The starting design is an 84-residue minibinder modelled against a DUF2148 domain-containing protein from Bradyrhizobium.

Target: MFDSARVGGHVPGLSLVDDGWRHIVCRAIARIATAVGTSPLKITAISRRSGVLRLDYDRSSSIARLPDIEAAIQYAIALAEAGSACTCERCGREGCLHQVGSELVTACVAHANGVKVREVRGFENLHVVRSFDGKRPGPIILGRYDRITDVFVAVDPRSLPAKE

Starting design: MKVKLKIEPSKYSSSYGIDEYFRFIGDSLIIEIEDSKITYTLEIDKNKPDVDVPEVLEKIIDLFNEGKLDEAKEYAKVLLEANQ

Structure prediction before any mutation:
């Protein structure tokens, strides 16, 4: 599974595979592989930005340009990014965002090496994501990521707490 | 609301039509919109009296669903400028 994603030596796959986000990356790659079937698709980068996993792929691929397949790939990436935002990058246990110097890092209490970023009540794990029903893209929604079931649950923005 | 304009290089790109996603950091909604290699970061403090975060989210999501990505970027930019 991981080996099908390696191209160009640009992917930090071996080192990232040993990190706490390994299972998130494997799951995303498995979902992408299912979406593209037997067609090749290159994962061009695996990186971190502001405490969140980033997964890049070759968007010039003809298979990736098919709308339903593109939607499946993007949804798999959205789940991986959301999962990484609540998963310790070192050990894979549940984590939250910390400020470490000038950097943001998602970590559990055992690996936190900085100040926990205060969460806004009612706004935890919220993401703007294009919904996907397993076959076709749906509307862009506000989704709350559920780490246990690895899904987005749609949230009406107007149901969020007002100020106070 | 504290509004931050942030310029940083990016090593990835997206064909999704939404170059950023929204996340909350502390008391702030972070909206990251990527244009080429420049990232614009809008930090909206939910405690500022002149910003209704649910309304902002609803409007941006509506604009995205209408295919009005340039208007969504402009709306985020107006929010940034109004809070500086």
């Amino acid at each position: 599974m991981f080996d099908s994603a390696r191209v160009g030596g640009h992917v930090p796959g071996l080192s990232l595979v040993d990190d706490g986000w390994r299972h998130i990356v494997c799951r995303a790659i498995a979902r992408i592989a299912t979406a593209v079937g037997t067609s090749p698709l290159k994962i061009t980068a695996i990186s971190r930005r502001s405490g969140v996993l980033r997964l890049d792929y070759d968007r010039s691929s003809s298979i990736a340009r098919l709308p339903d397949i593109e939607a499946a790939i993007q949804y798999a990436i959205a789940l991986a990014e959301a999962g990484s935002a609540c998963t310790c990058e070192r050990c894979g246990r549940e984590g939250c965002l910390h400020q470490v110097g000038s950097e943001l890092v998602t970590a559990c209490v055992a690996h936190a090496n900085g100040v926990k970023v205060r969460e806004v009540r009612g706004f935890e794990n919220l993401h703007v994501v294009r919904s996907f029903d397993g076959k076709r893209p749906g509307p862009i929604i506000l989704g709350r990521y559920d780490r246990i079931t690895d899904v987005f649950v749609a949230v009406d923005p107007r149901s969020l707490p007002a100020k106070e | 609301m504290k509004v931050k304009l942030k310029i940083e290089p990016s090593k990835y790109s997206s064909s999704y039509g939404i170059d950023e996603y929204f996340r909350f950091i502390g008391d702030s909604l972070i909206i990251e919109i990527e244009d080429s290699k420049i990232t614009y970061t809008l930090e909206i403090d939910k405690n500022k009296p002149d910003v209704d975060v649910p309304e902002v989210l609803e409007k941006i999501i509506d604009l995205f669903n209408e295919g009005k990505l340039d208007e969504a970027k402009e709306y985020a930019k107006v929010l940034l400028e109004a809070n500086q």

The binder's second strand lays Phe22, Phe24 and Ile25 against target Val128, Phe123, Leu126 and Leu97. Its first helix places Ile61, Phe64 and Asn65 around target Ile140, while peripheral acidic residues pair with target arginines. All structures and outcomes here are computed predictions, not assay measurements.

## Design 1: Y12F/Y16R

Y12F/Y16R has essentially no predicted effect on binding. In a shifted pose, loop residue 12 moves from target Asp56 to Arg54. Arg16 gives up the tyrosine's packing on target Gln74 and Arg130 and approaches the like-charged Arg54, suggesting that the original loop contacts matter little.

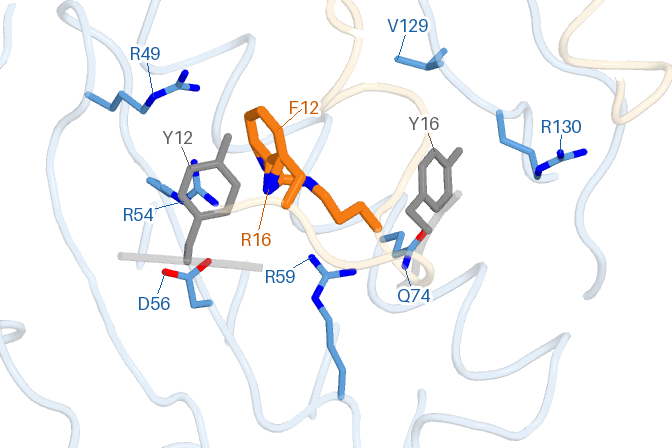
Y12F/Y16R near target Arg54, Asp56 and Gln74, with old side chains gray, new ones orange and target residues blue. Only one of the repeated predictions is pictured each time, with dashes for its possible hydrogen bonds; a bond that most other predictions lack is treated as absent in the text.

## Design 2: E32V/E55Q

The E32V/E55Q binder should bind about as tightly as the starting design. On the third strand, Val32 loses the salt bridges to target Arg49 and Arg54, which appear dispensable. Helix residue 55 still only grazes target Arg158.

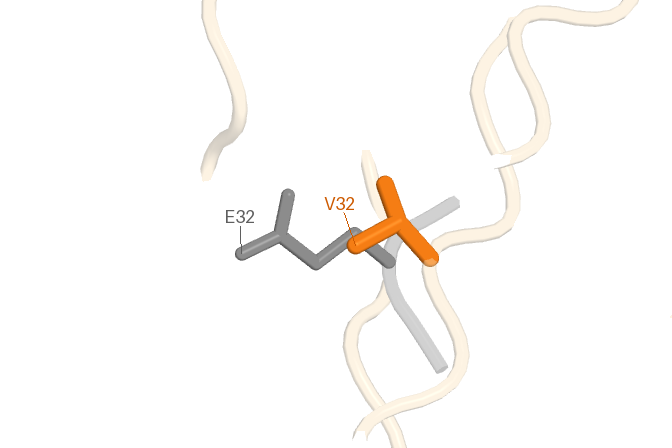
E32V, with the old binder overlaid on the new pose.

## Design 3: S14Y/I61A

For S14Y/I61A, the prediction is far weaker binding, with no reliable pose. Loop residue Ser14 had little target contact, whereas Ile61 nestled against target Val128, Ile140, Ile141 and Leu142. Alanine probably underfills this hydrophobic patch, although the added tyrosine may also contribute.

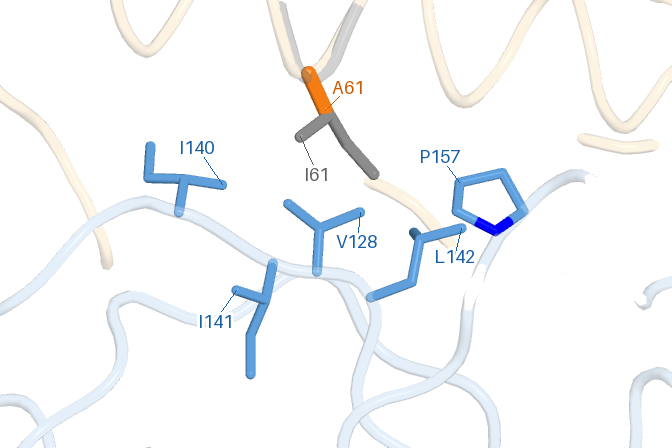
I61A beside target Val128, Ile140, Ile141 and Leu142.

## Design 4: I18W/E34Q

The predicted affinity of I18W/E34Q roughly equals that of the starting design. Trp18 loses the loop's contact with target Ile140, and strand residue 34 makes no lasting contact in either form.

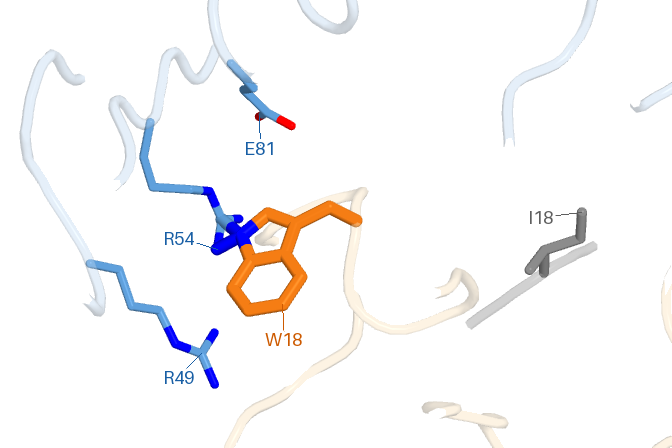
I18W near target Arg49, Arg54 and Glu81, with the old binder overlaid.

## Design 5: E58I

E58I leaves predicted binding about the same. This helix mutation removes a negative charge near target Asp156 and keeps the packing on target Pro157 and Arg158, so any relief of repulsion seems insufficient alone.

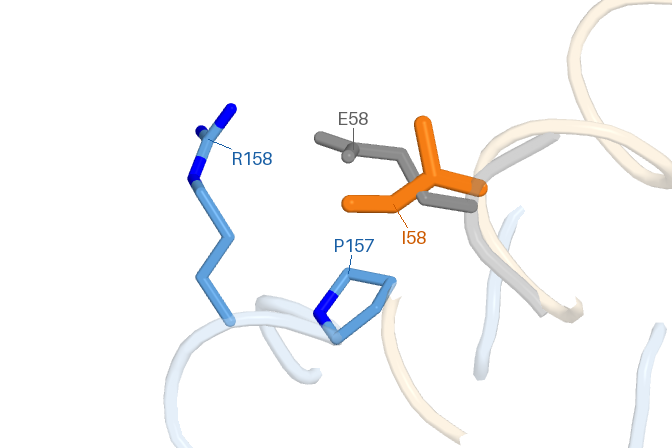
E58I beside target Pro157 and Arg158.

## Design 6: E58I/I61Q

With E58I/I61Q, the binder should bind far less tightly than the starting design, and no dependable pose emerges. Because E58I alone is neutral, I61Q is the likely cause. Polar glutamine, like small alanine, would poorly complement the target's hydrophobic patch.

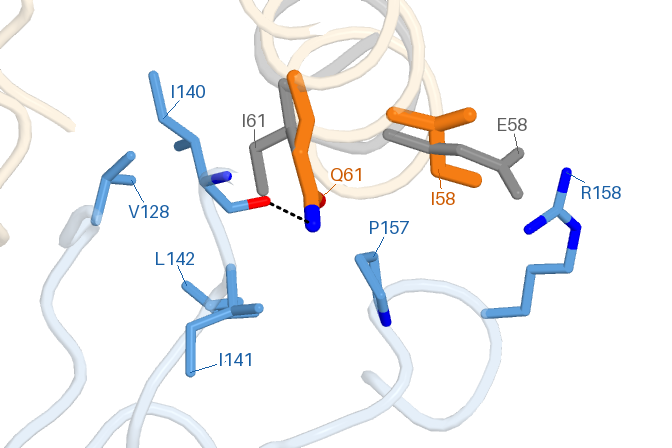
E58I/I61Q beside target Ile140, Leu142, Pro157 and Arg158.

## Design 7: F22S

The prediction for F22S is essentially unchanged binding. Serine loses the ring's contact with target Val128 and the pose shifts, so this strand contact appears optional here. The starting design remains the best design so far.

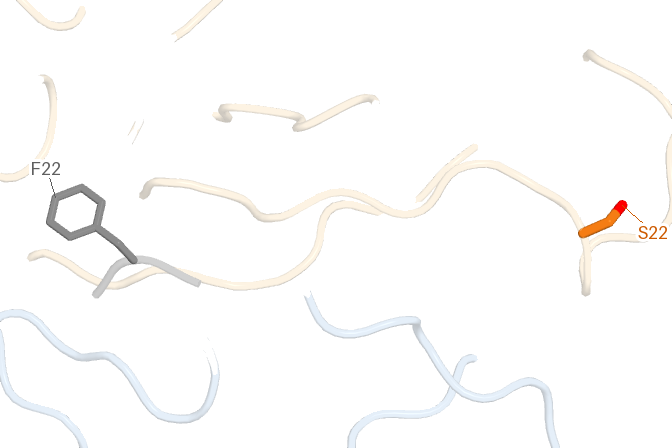
F22S, with the old binder overlaid on the new pose.

## Design 8: E20F/F64L

The predicted affinity of E20F/F64L exceeds that of the starting design. Leu64 keeps the helix against target Ile140, while strand residue 20 stays without a stable contact. Binder Arg23 gains target Val52, and binder Lys46 gains target Phe123. Neither mutation can be credited alone, and both are carried forward.

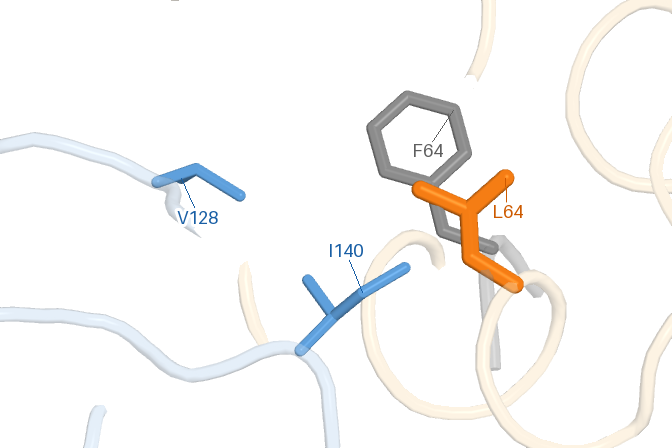
F64L beside target Val128 and Ile140.

## Design 9: Y12F/F24T

Y12F/F24T impairs predicted binding relative to the best design so far. Phe12 lacks the hydroxyl, and the hydrogen bond Tyr12 now makes to target Arg49 disappears. Thr24 touches target Val120 and Phe123 but loses Leu126. Since Y12F is tolerated in Design 1, losing the ring at 24 is the likelier, though unproven, cause.

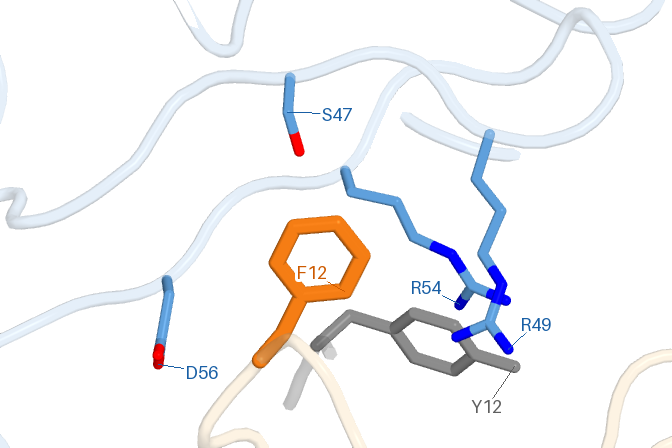
Y12F near target Arg49, Arg54 and Asp56.

## Design 10: E58I/I60F

The E58I/I60F binder should bind more tightly than the best design so far. Ile58 still rests on target Pro157 and Arg158, without the glutamate's repulsion from Asp156 or its salt bridge to Arg158. Helix residue 60 has no persistent target contact either way.

Elsewhere, binder Asp19 pairs with target Arg59, and the backbone at binder Lys48 and Val51 hydrogen-bonds to target Lys163. E58I was neutral earlier, so Phe60 may help indirectly, but it is not tested alone. Both mutations are kept.

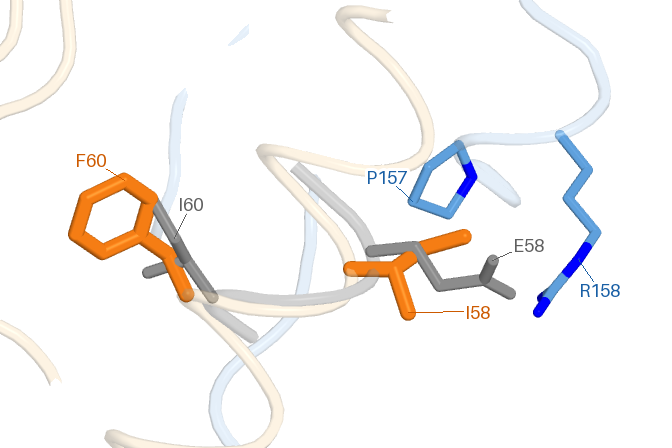
E58I/I60F with target Pro157 and Arg158.

## Design 11: F22M

For F22M, the prediction is weaker binding than the best design so far. Methionine still touches target Val128, but the hydrogen bonds from binder residues 48 and 51 to target Lys163 disappear. Because serine was tolerated in the starting design, local packing does not readily explain this result.

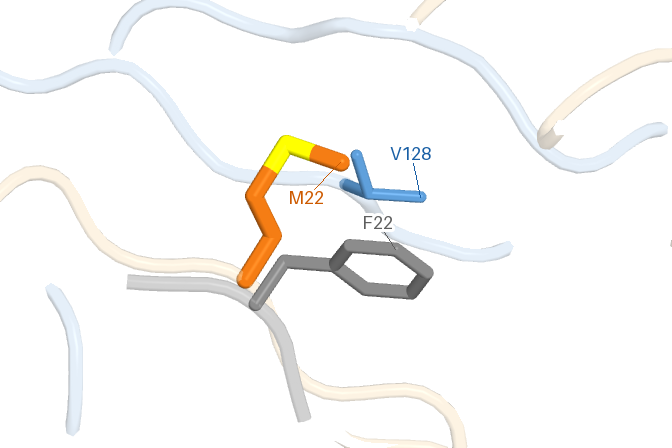
F22M beside target Val128.

## Design 12: K46L

The predicted affinity of K46L surpasses that of the best design so far. This loop residue lies on target Val120 and Phe123 before and after, and leucine plausibly suits that nonpolar surface better than charged lysine. The pose shifts, adding a backbone hydrogen bond between binder Asp27 and target Arg118 and a salt bridge between binder Glu55 and target Arg158, while shedding polar contacts with target Arg59 and Lys163. K46L is carried forward.

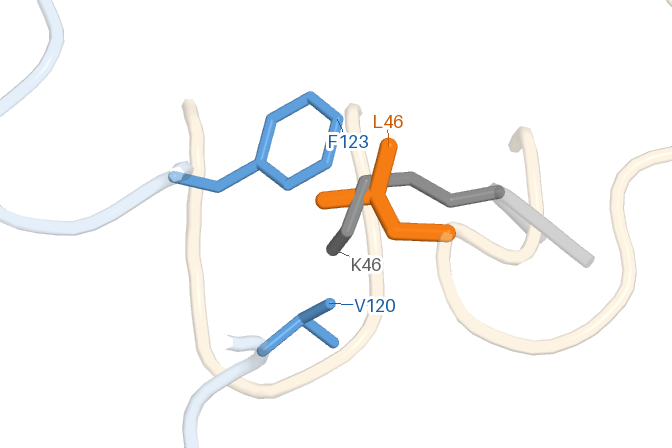
K46L beside target Val120 and Phe123.

## Design 13: F22M/P54V

F22M/P54V weakens predicted binding relative to the best design so far. Met22 retains target Val128, and Val54 in the helix touches target Arg158 as well as Pro157. However, the pose shifts, and binder Ile25 and Ile61 lose target Leu97 and Leu142, respectively. F22M was already unfavorable alone, so the role of P54V is unclear.

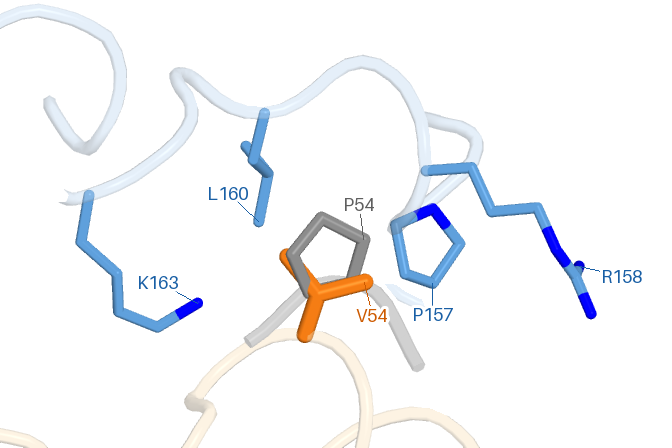
P54V near target Pro157, Arg158 and Leu160.

## Design 14: R23M/F24Y

With R23M/F24Y, the binder should bind far less tightly than the best design so far. Met23 cannot reproduce the arginine's hydrogen bond to the backbone of target Ser50. In a shifted pose, Tyr24 keeps target Phe123 and Leu126 but loses Leu142, and its hydroxyl may suit this nonpolar site poorly. Either mutation could be responsible.

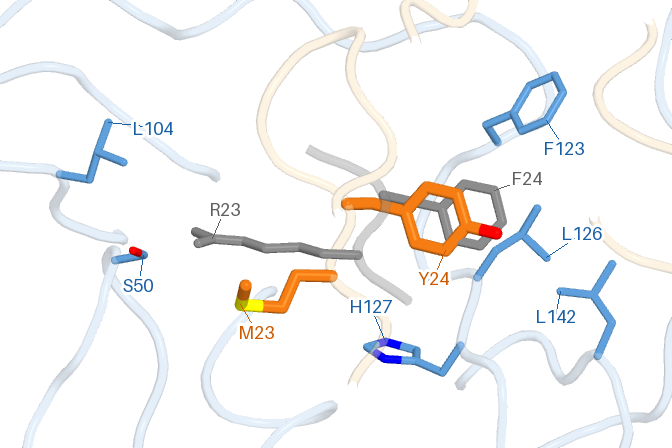
R23M/F24Y near target Ser50, Phe123, Leu126 and Leu142.

## Design 15: K2L/I25M

The prediction for K2L/I25M is binding comparable to the best design so far. Residue 2 remains outside the interface. As the pose shifts, strand residue 25 exchanges target Leu97 for Leu104, apparently an even hydrophobic trade.

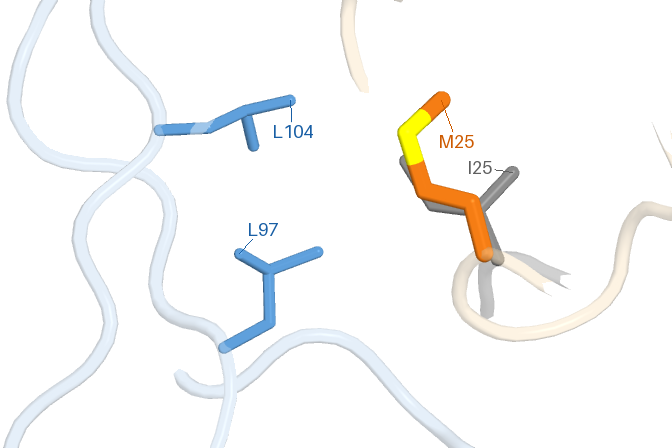
I25M beside target Leu97 and Leu104.

## Design 16: V3I/E55D

The predicted affinity of V3I/E55D about matches that of the best design so far. Ile3, on the first strand, merely brushes target Gln99, and the shorter Asp55 preserves the salt bridge to target Arg158 despite a shifted pose.

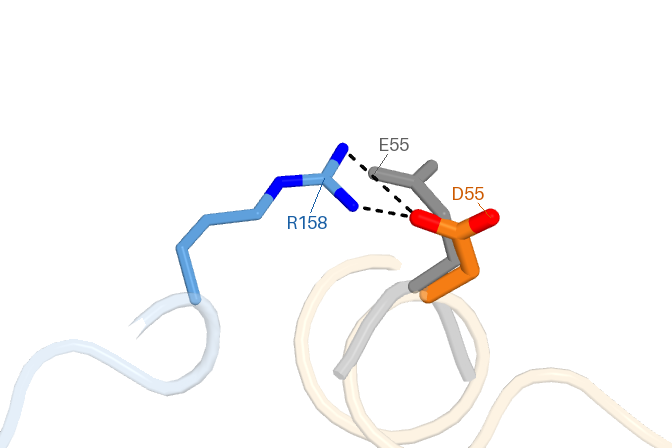
E55D beside target Arg158.

## Design 17: E8K/D27Y

E8K/D27Y makes no appreciable difference to predicted binding. Loop residue 8 is now clear of the target with either charge. Tyr27 replaces the backbone hydrogen bond to target Arg118 with packing along target Arg118, Glu119 and Val120. The pose shifts and binder Glu55 loses its salt bridge, so gains and losses may cancel.

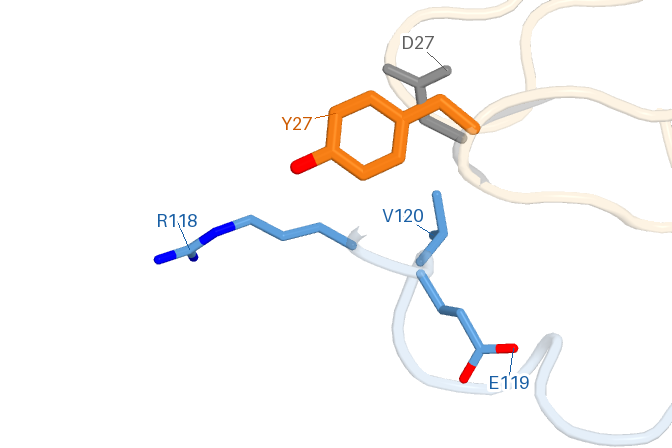
D27Y beside target Arg118, Glu119 and Val120.

## Design 18: E8T

The E8T binder should bind about as tightly as the best design so far. Neither side chain holds a target contact, and a shift that separates binder Ile25 from target Leu97 carries no evident cost.

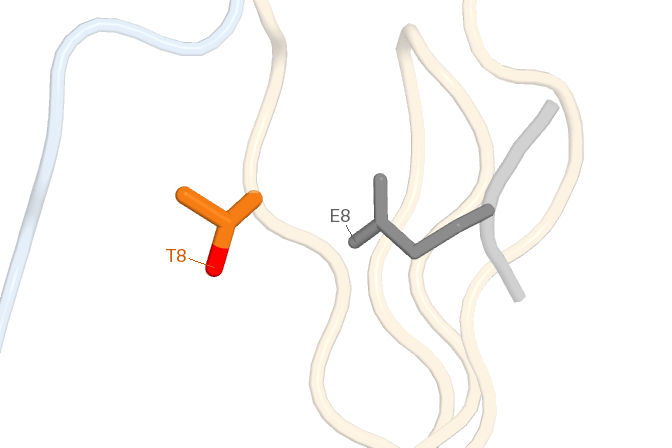
E8T, with the old binder overlaid on the new pose.

## Final design and interface preferences

Design 12 is the best overall. It carries E20F/K46L/E58I/I60F/F64L, has a confidently modelled interface and is predicted to bind far better than the starting design.

Final design: MKVKLKIEPSKYSSSYGIDFYFRFIGDSLIIEIEDSKITYTLEIDLNKPDVDVPEVLIKFIDLLNEGKLDEAKEYAKVLLEANQ

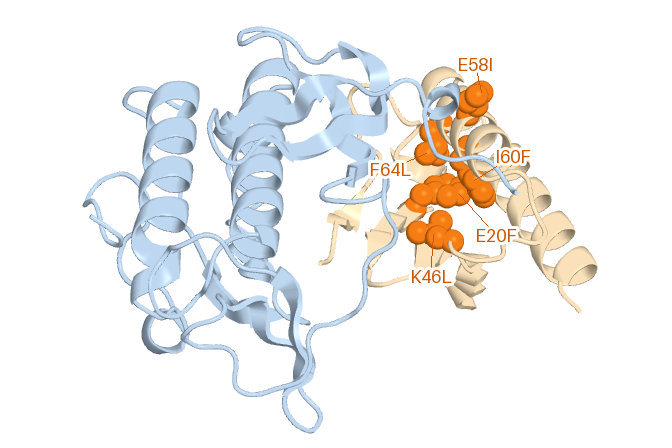
The final complex, with the target pale blue, the binder pale orange and mutated side chains as orange spheres.

The predictions favor hydrophobic coverage of two neighboring target surfaces. Around target Ile140 and Leu142, they favor a large aliphatic side chain at binder position 61, supported by Leu64 and by Asn65, which hydrogen-bonds to the target's Ile140 backbone. Around target Val120, Phe123 and Leu126, they favor Phe24 and nonpolar Leu46, the only substitution shown to help on its own. Arg23 is worth keeping for its bond to target Ser50, although its effect is not separated from that of Phe24.

Ile58 against target Pro157, and Phe20 and Phe60 outside the interface, are favored only as parts of paired mutations. Binder positions 8, 25, 27 and 55 tolerate the substitutions tried, and peripheral salt bridges appear to add little. The predictions argue against small or polar residues at 61, methionine at 22 and, less certainly, replacing Arg23 or Phe24.